The binder, a nanobody, covers a patch of a GNAT family acetyltransferase from the Terrabacteria group where a helix exposes a leucine and a valine beside several glutamates, with a stretch near the N-terminus lying alongside.

Target sequence: MSELVVIREMQEKDILALDTQFVQQGWPSRQEILMNYLEEQLVKQRTVFVAEKKATLLGYVTLLPLAKEGPFKNLYPEIADFNVFLPFQKQGVGRLLLNRAENVAKSYADTVSLGVGLHPGYGAAQRLYIKQGYVPDGSGVWFQNKQLKPNERCVNDDELVLYLSKKL

Starting nanobody, numbered sequentially along the chain: QVKLEESGGGLVQAGGSLRLSCAASGRTFSISFMGWFRQTPGKERELVAAIFFKRGRIHYADSVKGRFTISRDNAKSTVYLQMNSLKPEDTAVYYCAASLRDKSDLYWGPGTQVTVSS

Modelled complex:
């Protein structure tokens, strides 16, 4: 029973299996997004790591060589689009995925970054990132890719983001 | 299995143009993308442009957008890179690259030197 979780790069054959997991959870298909990621991986503009156990895909995360948004734009690599599917949460899969992405980033950078949402759906991710040693950059929250000013109104949706970094 | 052959490199003055060609031979029916990378001494190869055959999606490096155009001749398994408004920082060895369907390894051509004088 103690078969290990394997972290590896995504392959084209994984796209259908990953998309099936999204659709089974009642989420929109991500097939087009995953194909975009595969293309970016082939030309070294993104790496996608999948977690696999007994031929079942448990989740994935992507790594950008340089952040494209936020206070770390063009400064540090960014961990993005981090997903552990519902049946496999709370089993250490997320930490394994983060560790692999961090180890790869360490080969070419001193610091890695990420953004995380603020509504309750992001609570588990926030806790994981803090436990992994990520700290806020000090710029406050960002809304729709702009730094949010004091007393400025926003919506607490997926576009309200706190950016964190970790020295590797 | 797949052989790539570049042509069209050379010496050009800043503001000029060059057109690179890459012809693929061998098992070309399974190619998933073809594209161009470039390398200056002491640096790793960097993407310039790529075209993906399945969906027709094209990628450009930010540094070349609007100046370079990648195109494909499906009948000849050949891709072209039209390089306009060349700058001295475009000086590099340009490599054609391809990936086969269901494989992650890249096939590389021997490279062609592009030199842009100021």
């Amino acid at each position: 029973m103690s078969e290990l979780v394997v972290i590896r790069e995504m392959q084209e054959k994984d796209i259908l299996a990953l998309d099936t997991q999204f659709v089974q959870q009642g989420w929109p298909s991500r097939q087009e997004i995953l194909m975009n990621y595969l293309e970016e991986q082939l030309v070294k503009q993104r790496t996608v790591f999948v977690a696999e156990k007994k031929a079942t895909l448990l989740g994935y995360v992507t790594l950008l060589p340089l952040a494209k948004e936020g206070p770390f734009k063009n400064l540090y690599p960014e961990i993005a689009d981090f997903n552990v599917f519902l049946p496999f949460q709370k089993q250490g899969v997320g930490r394994l995925l983060l560790n692999r992405a961090e180890n790869v980033a360490k080969s070419y950078a001193d610091t890695v970054s990420l953004g995380v949402g603020l509504h309750p759906g992001y609570g588990a991710a926030q806790r994981l990132y803090i436990k992994q040693g990520y700290v806020p950059d000090g710029s406050g929250v960002w809304f729709q890719n702009k730094q949010l000013k004091p007393n400025e109104r926003c919506v607490n949706d997926d576009e309200l983001v706190l950016y964190l970094s970790k020295k590797l | 299995q797949v052989k790539l052959e570049e042509s069209g490199g050379g010496l050009v003055q800043a503001g000029g143009s060059l057109r690179l060609s890459c012809a693929a031979s061998g098992r070309t029916f399974s190619i998933s993308f073809m594209g161009w990378f470039r390398q200056t001494p002491g640096k790793e190869r960097e993407l310039v442009a790529a075209i993906f055959f399945k969906r027709g999606r094209i990628h450009y490096a930010d540094s070349v957008k609007g100046r370079f155009t990648i195109s494909r001749d499906n009948a000849k398994s050949t891709v072209y890179l039209q390089m306009n408004s060349l700058k001295p920082e475009d000086t590099a060895v340009y490599y054609c690259a391809a990936s086969l369907r269901d494989k992650s390894d890249l096939y590389w051509g021997p490279g062609t030197q592009v030199t842009v004088s100021s």

At the outset, binder F33, F37, L47 and F52 gather around target L42 and V43, while R55 and R57 in the binder's CDR2 reach target E32, E39 and E40 between them. All structures and outcomes here are computed predictions, untested by experiment.

The first design makes the replacements K54L+S99N. Binder K54 forms a salt bridge with target E12, and S99 in CDR3 grazes target L42. The calculation disfavors the pair, so the starting sequence remains the working design. No reliable binding mode emerges, and the effects of the two replacements cannot be separated.

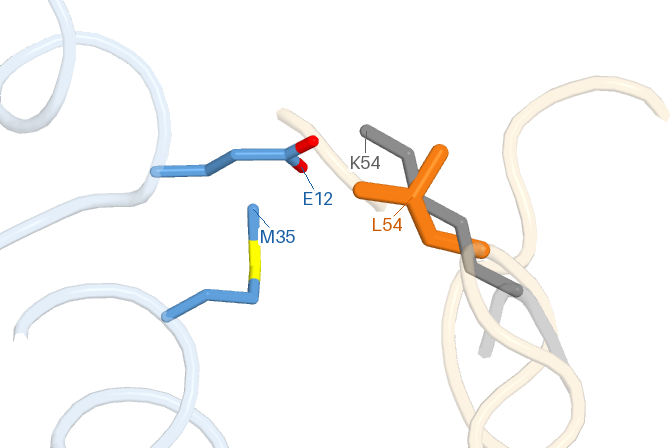
K54L, with the old side chain in gray, the new one in orange, and target E12 and M35 in blue. The close-ups each come from a single predicted structure, whose polar contacts are dashed; the description keeps to bonds found in a majority of the models.

K54S+L106H again replaces the lysine paired with target E12, along with a CDR3 leucine that brushes target L42 and K44. This design is favored and becomes the working design. S54 hydrogen-bonds to E12, while H106 packs against L42 and K44 and hydrogen-bonds to the L42 backbone. Binder D102 and S104 also gain contacts, as L47 and R57 lose some. Histidine's combination of a flat ring and polar nitrogens plausibly helps, although this comparison cannot divide the credit.

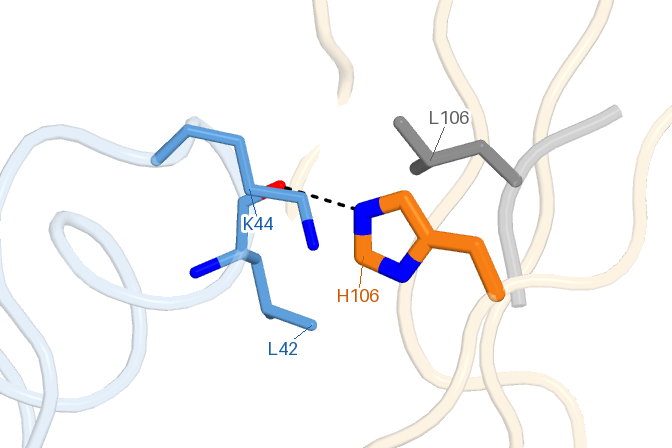
L106H beside target L42 and K44.

K103E reverses the charge of a CDR3 residue in marginal contact with target Q11. The calculation favors it, and it is carried forward. E103 sits just as loosely against Q11, so direct contacts do not explain the gain.

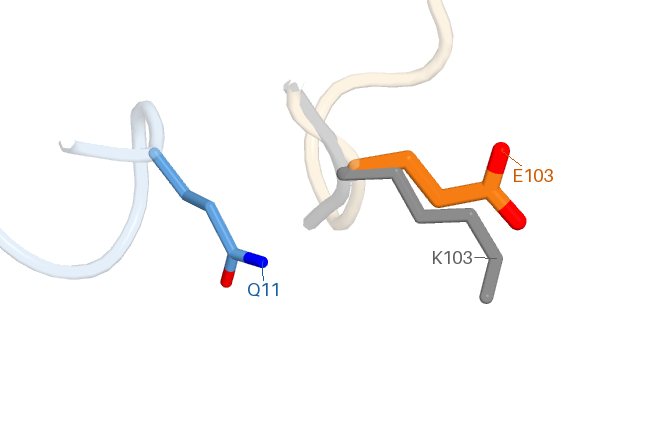
K103E near target Q11.

S99V replaces the serine at the edge of target L42. It too is favored and joins the working design. V99 packs against L42, and binder R101 gains a salt bridge with target E12. A small branched hydrocarbon probably covers the exposed leucine better than a hydroxyl does.

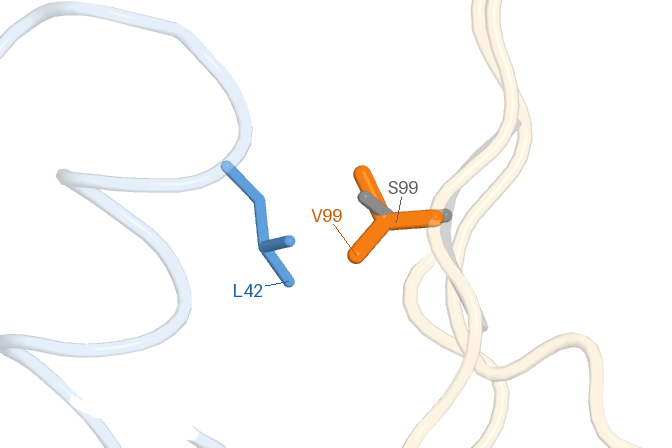
S99V next to target L42.

In CDR1, F33R exchanges the ring resting on target L42 and V43 for an arginine. The design is strongly disfavored and is set aside. The nanobody can no longer be placed with confidence, presumably because a charged group is costly to bury against two aliphatic side chains.

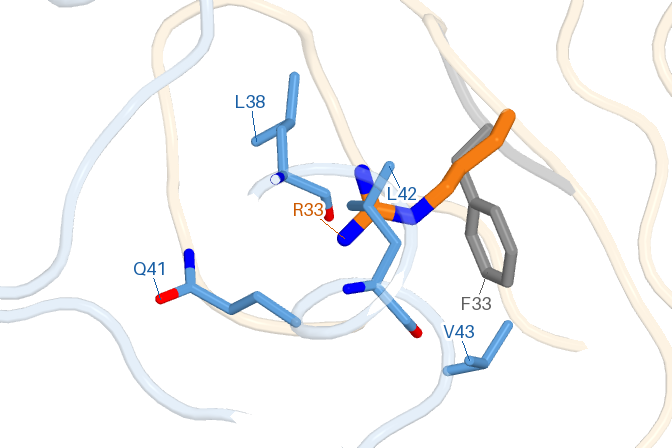
F33R laid onto the earlier design's pose, with target L38, Q41, L42 and V43.

R55M alters an arginine that forms salt bridges with target E32 and E39, hydrogen-bonds to N36 and lies against M35. The calculation disfavors it, and R55 stays. Methionine keeps only the M35 contact, and the bridge from binder R101 to target E12 also disappears. Packing alone appears insufficient on this acidic part of the helix.

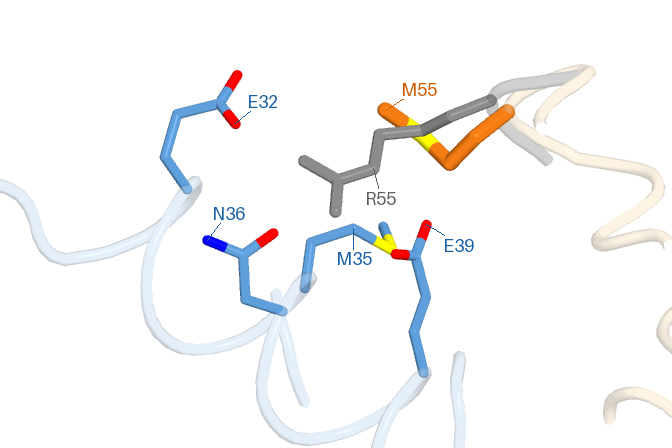
R55M among target E32, M35, N36 and E39.

F33L+E103G changes both the phenylalanine on target L42 and V43 and the glutamate that skims target Q11. The combination is heavily disfavored and is dropped. It yields no dependable model of the complex. Leucine may cover less surface than the ring, or glycine may loosen CDR3, but neither is tested alone.

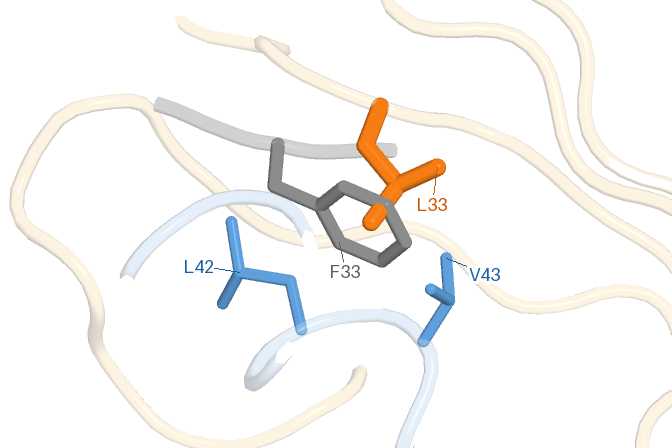
F33L facing target L42 and V43.

S32Y enlarges a CDR1 residue that only just reaches target E12. The calculation disfavors this by a wide margin, leaving serine in place. Y32 packs on target L42, and binder L47 and H59 gain contacts, but V99 loses L42, the S54 hydrogen bond to E12 breaks, and R101 stops packing on E12. The tyrosine seems to compete for a surface that is already well covered.

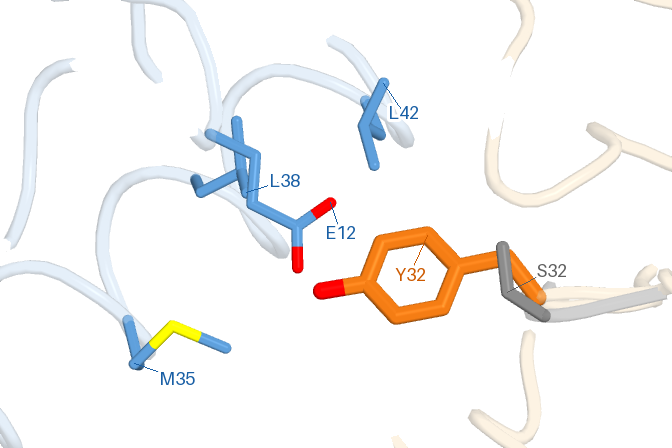
S32Y with the old binder laid onto the new pose, showing target E12, M35, L38 and L42.

F52W+S104N replaces a CDR2 ring lying across target E39, L42 and V43, and a CDR3 serine lightly touching target E9, M10, Q11 and Q41. The design is strongly disfavored, and neither replacement is kept. W52 retains E39 and L42 but misses V43, while N104 hydrogen-bonds to the M10 backbone. New contacts form at target E12 and K13, yet binder F33 leaves V43 and H106 leaves L42. Either replacement could be drawing the nanobody off the hydrophobic pair.

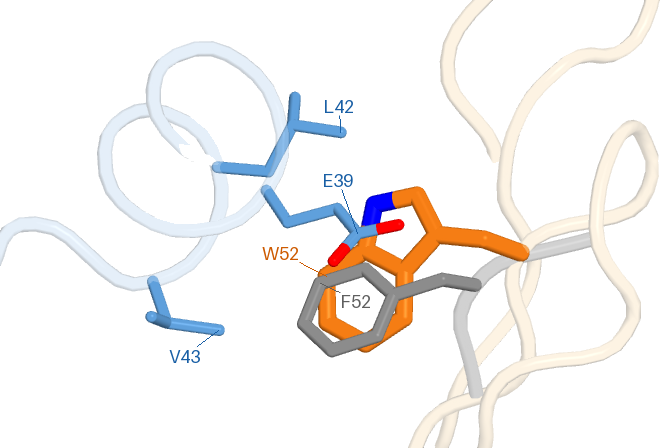
F52W against target E39, L42 and V43.

H106L restores the original leucine in place of the histidine that packs on target L42 and K44 and bonds to the L42 backbone. The calculation strongly disfavors the reversion, so histidine remains. L106 makes no stable target contact, and binder F33 loses target V43, although binder R101 and D102 reach target K13. This single replacement supports a real contribution from H106 to the earlier gain with K54S+L106H.

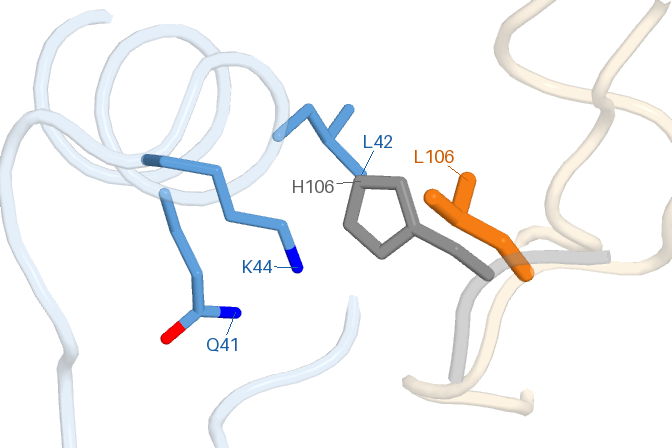
H106L near target Q41, L42 and K44.

S32A+H106Y trims the serine bordering target E12 and substitutes a larger ring for the histidine on target L42 and K44. The pair is disfavored and is not adopted. A32 stays at the fringe of E12, and Y106 keeps the backbone hydrogen bond and the K44 contact but no longer packs on L42. Binder F33 again loses target V43, despite gains by binder H59, R101 and D102. Tyrosine may be an imperfect stand-in, though the alanine could also contribute.

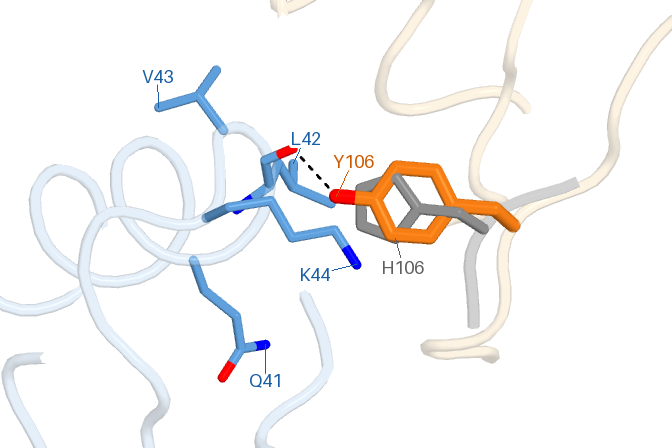
H106Y alongside target Q41, L42, V43 and K44.

S104H introduces a ring where serine sits loosely among target E9, M10, Q11 and Q41. The calculation disfavors it sharply, and the working design is unchanged. H104 packs on E9, but binder R101 loses both its packing and its salt bridge with target E12. The added bulk probably displaces part of CDR3.

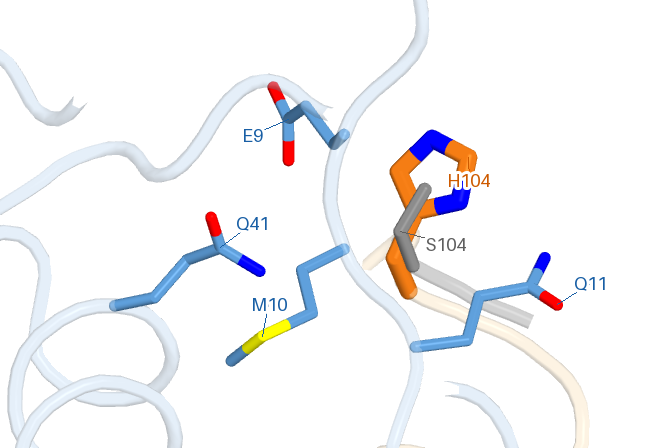
S104H amid target E9, M10, Q11 and Q41.

H106P puts proline where histidine engages target L42 and K44. This design is disfavored and is discarded. P106 has no lasting contact with the target. Binder F33 loses target V43 and binder R101 its bridge to target E12, while binder S32, H59 and R101 pick up other contacts. Loss of the histidine's anchorage is the likely cost, but the contacts do not explain why proline fares less badly than leucine.

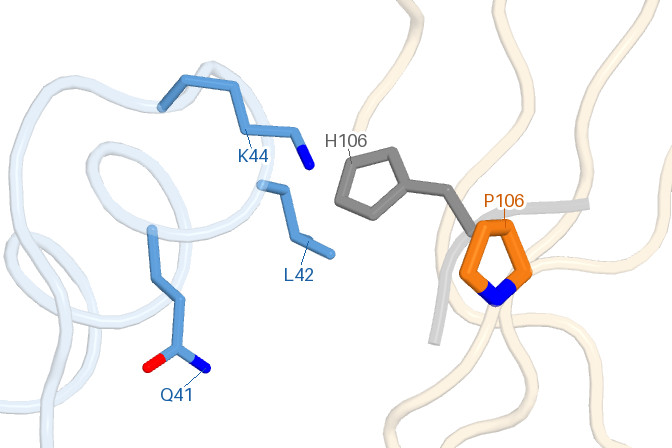
H106P by target Q41, L42 and K44.

R57P replaces a CDR2 arginine that both leans on and forms a salt bridge with target E39. It is heavily disfavored by the calculation, and arginine is retained. The nanobody shifts, bringing P57 against target P65 and Y108, and binder R101 loses its bridge to target E12. Both the missing charge and proline's constrained backbone may be responsible.

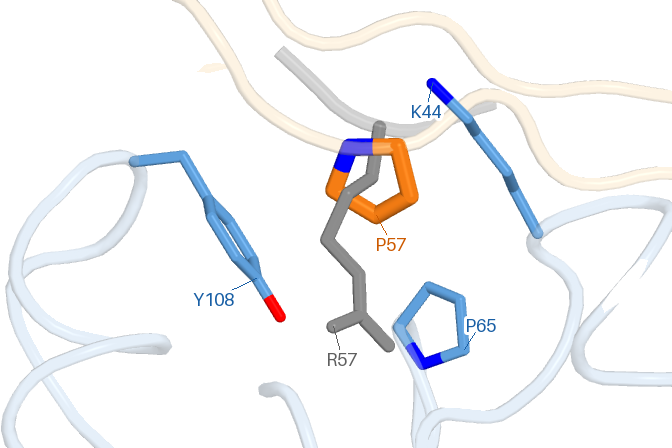
R57P with the old binder laid onto the new pose, showing target K44, P65 and Y108.

F52I swaps the ring spanning target E39, L42 and V43 for a branched aliphatic group. The calculation disfavors the swap, so F52 is kept. I52 still meets E39 and L42 but not V43, and binder R101 no longer packs on target E12. Since V43 is also missed in the tryptophan design, shape appears to matter here as well as hydrophobicity.

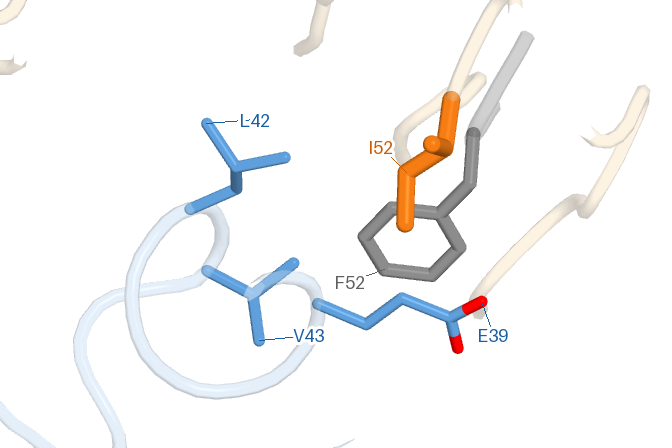
F52I opposite target E39, L42 and V43.

F33Q places a neutral amide where phenylalanine covers target L42 and V43. The design is disfavored by a large margin and is left behind. As with the other designs altered at this position, no trustworthy arrangement is predicted. Charge alone therefore seems unlikely to explain the arginine result, and loss of the ring is the common feature.

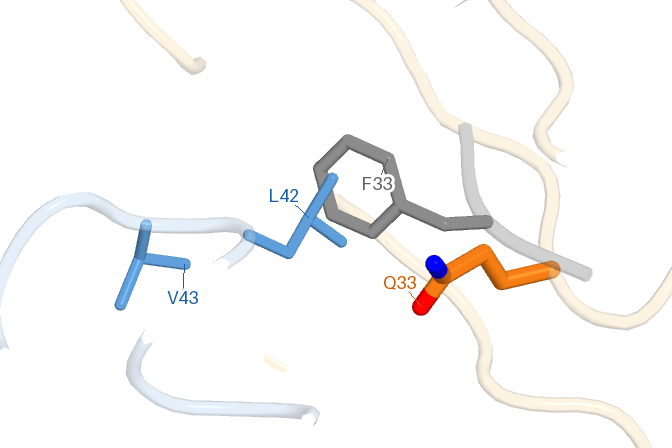
F33Q at target L42 and V43.

H106D substitutes an acid for the histidine that contacts target K44 and both the side chain and backbone of target L42. The calculation strongly disfavors it, and it is not carried forward. D106 forms a salt bridge with K44, and binder R101 gains a backbone hydrogen bond with target K13. However, position 106 loses L42 and binder F33 loses target V43. An exposed ion pair is apparently poor compensation for a close fit around these residues.

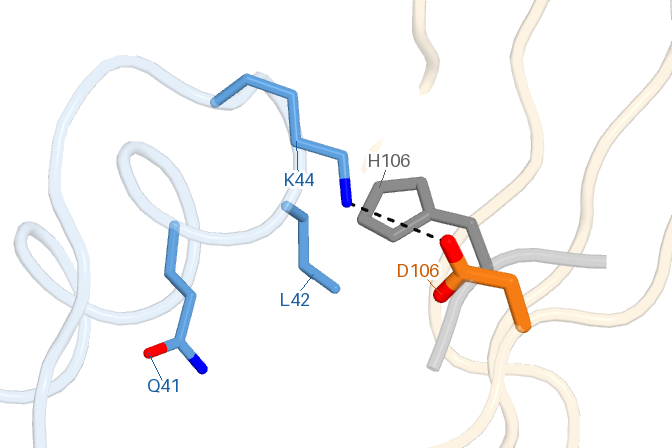
H106D with target Q41, L42 and K44.

The best design overall carries K54S+S99V+K103E+L106H. It is strongly favored over the starting nanobody, and its interface is predicted with confidence.

Final sequence: QVKLEESGGGLVQAGGSLRLSCAASGRTFSISFMGWFRQTPGKERELVAAIFFSRGRIHYADSVKGRFTISRDNAKSTVYLQMNSLKPEDTAVYYCAAVLRDESDHYWGPGTQVTVSS

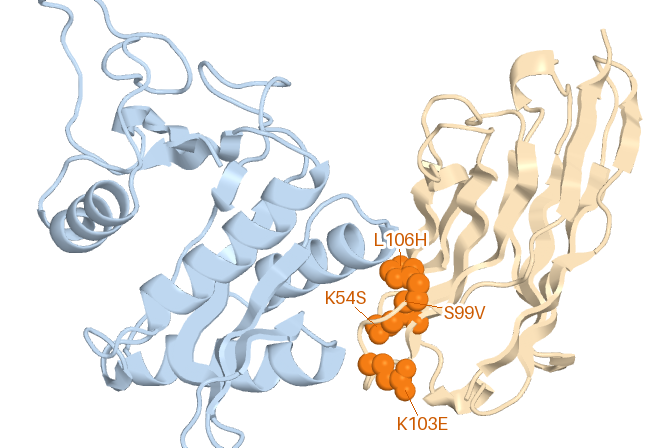
The whole final complex, with the target in pale blue, the binder in pale orange and side chains that differ from the start as orange spheres.

The predictions favor a binder that closely encloses target L42 and V43. Phenylalanines at binder positions 33 and 52 span both, supported by framework F37 and L47 on V43 and a compact valine at 99 on L42. Histidine is the preferred residue among those tried at binder position 106, where it combines packing with a hydrogen bond to the target backbone and shares target K44 with binder W108.

Around this center, the predictions favor arginines at binder positions 55 and 57 facing the acidic helix at target E32 and E39, with binder S54 and R101 engaging target E12 and binder D102 bonding to target Q11. Glutamate is preferred to lysine at binder position 103, for no evident structural reason. They argue against removing the ring at binder position 33, resizing it at 52, adding bulky rings at 32 or 104, and placing proline at 57 or 106. In these designs, new peripheral contacts do not make up for weakened coverage of target L42 and V43.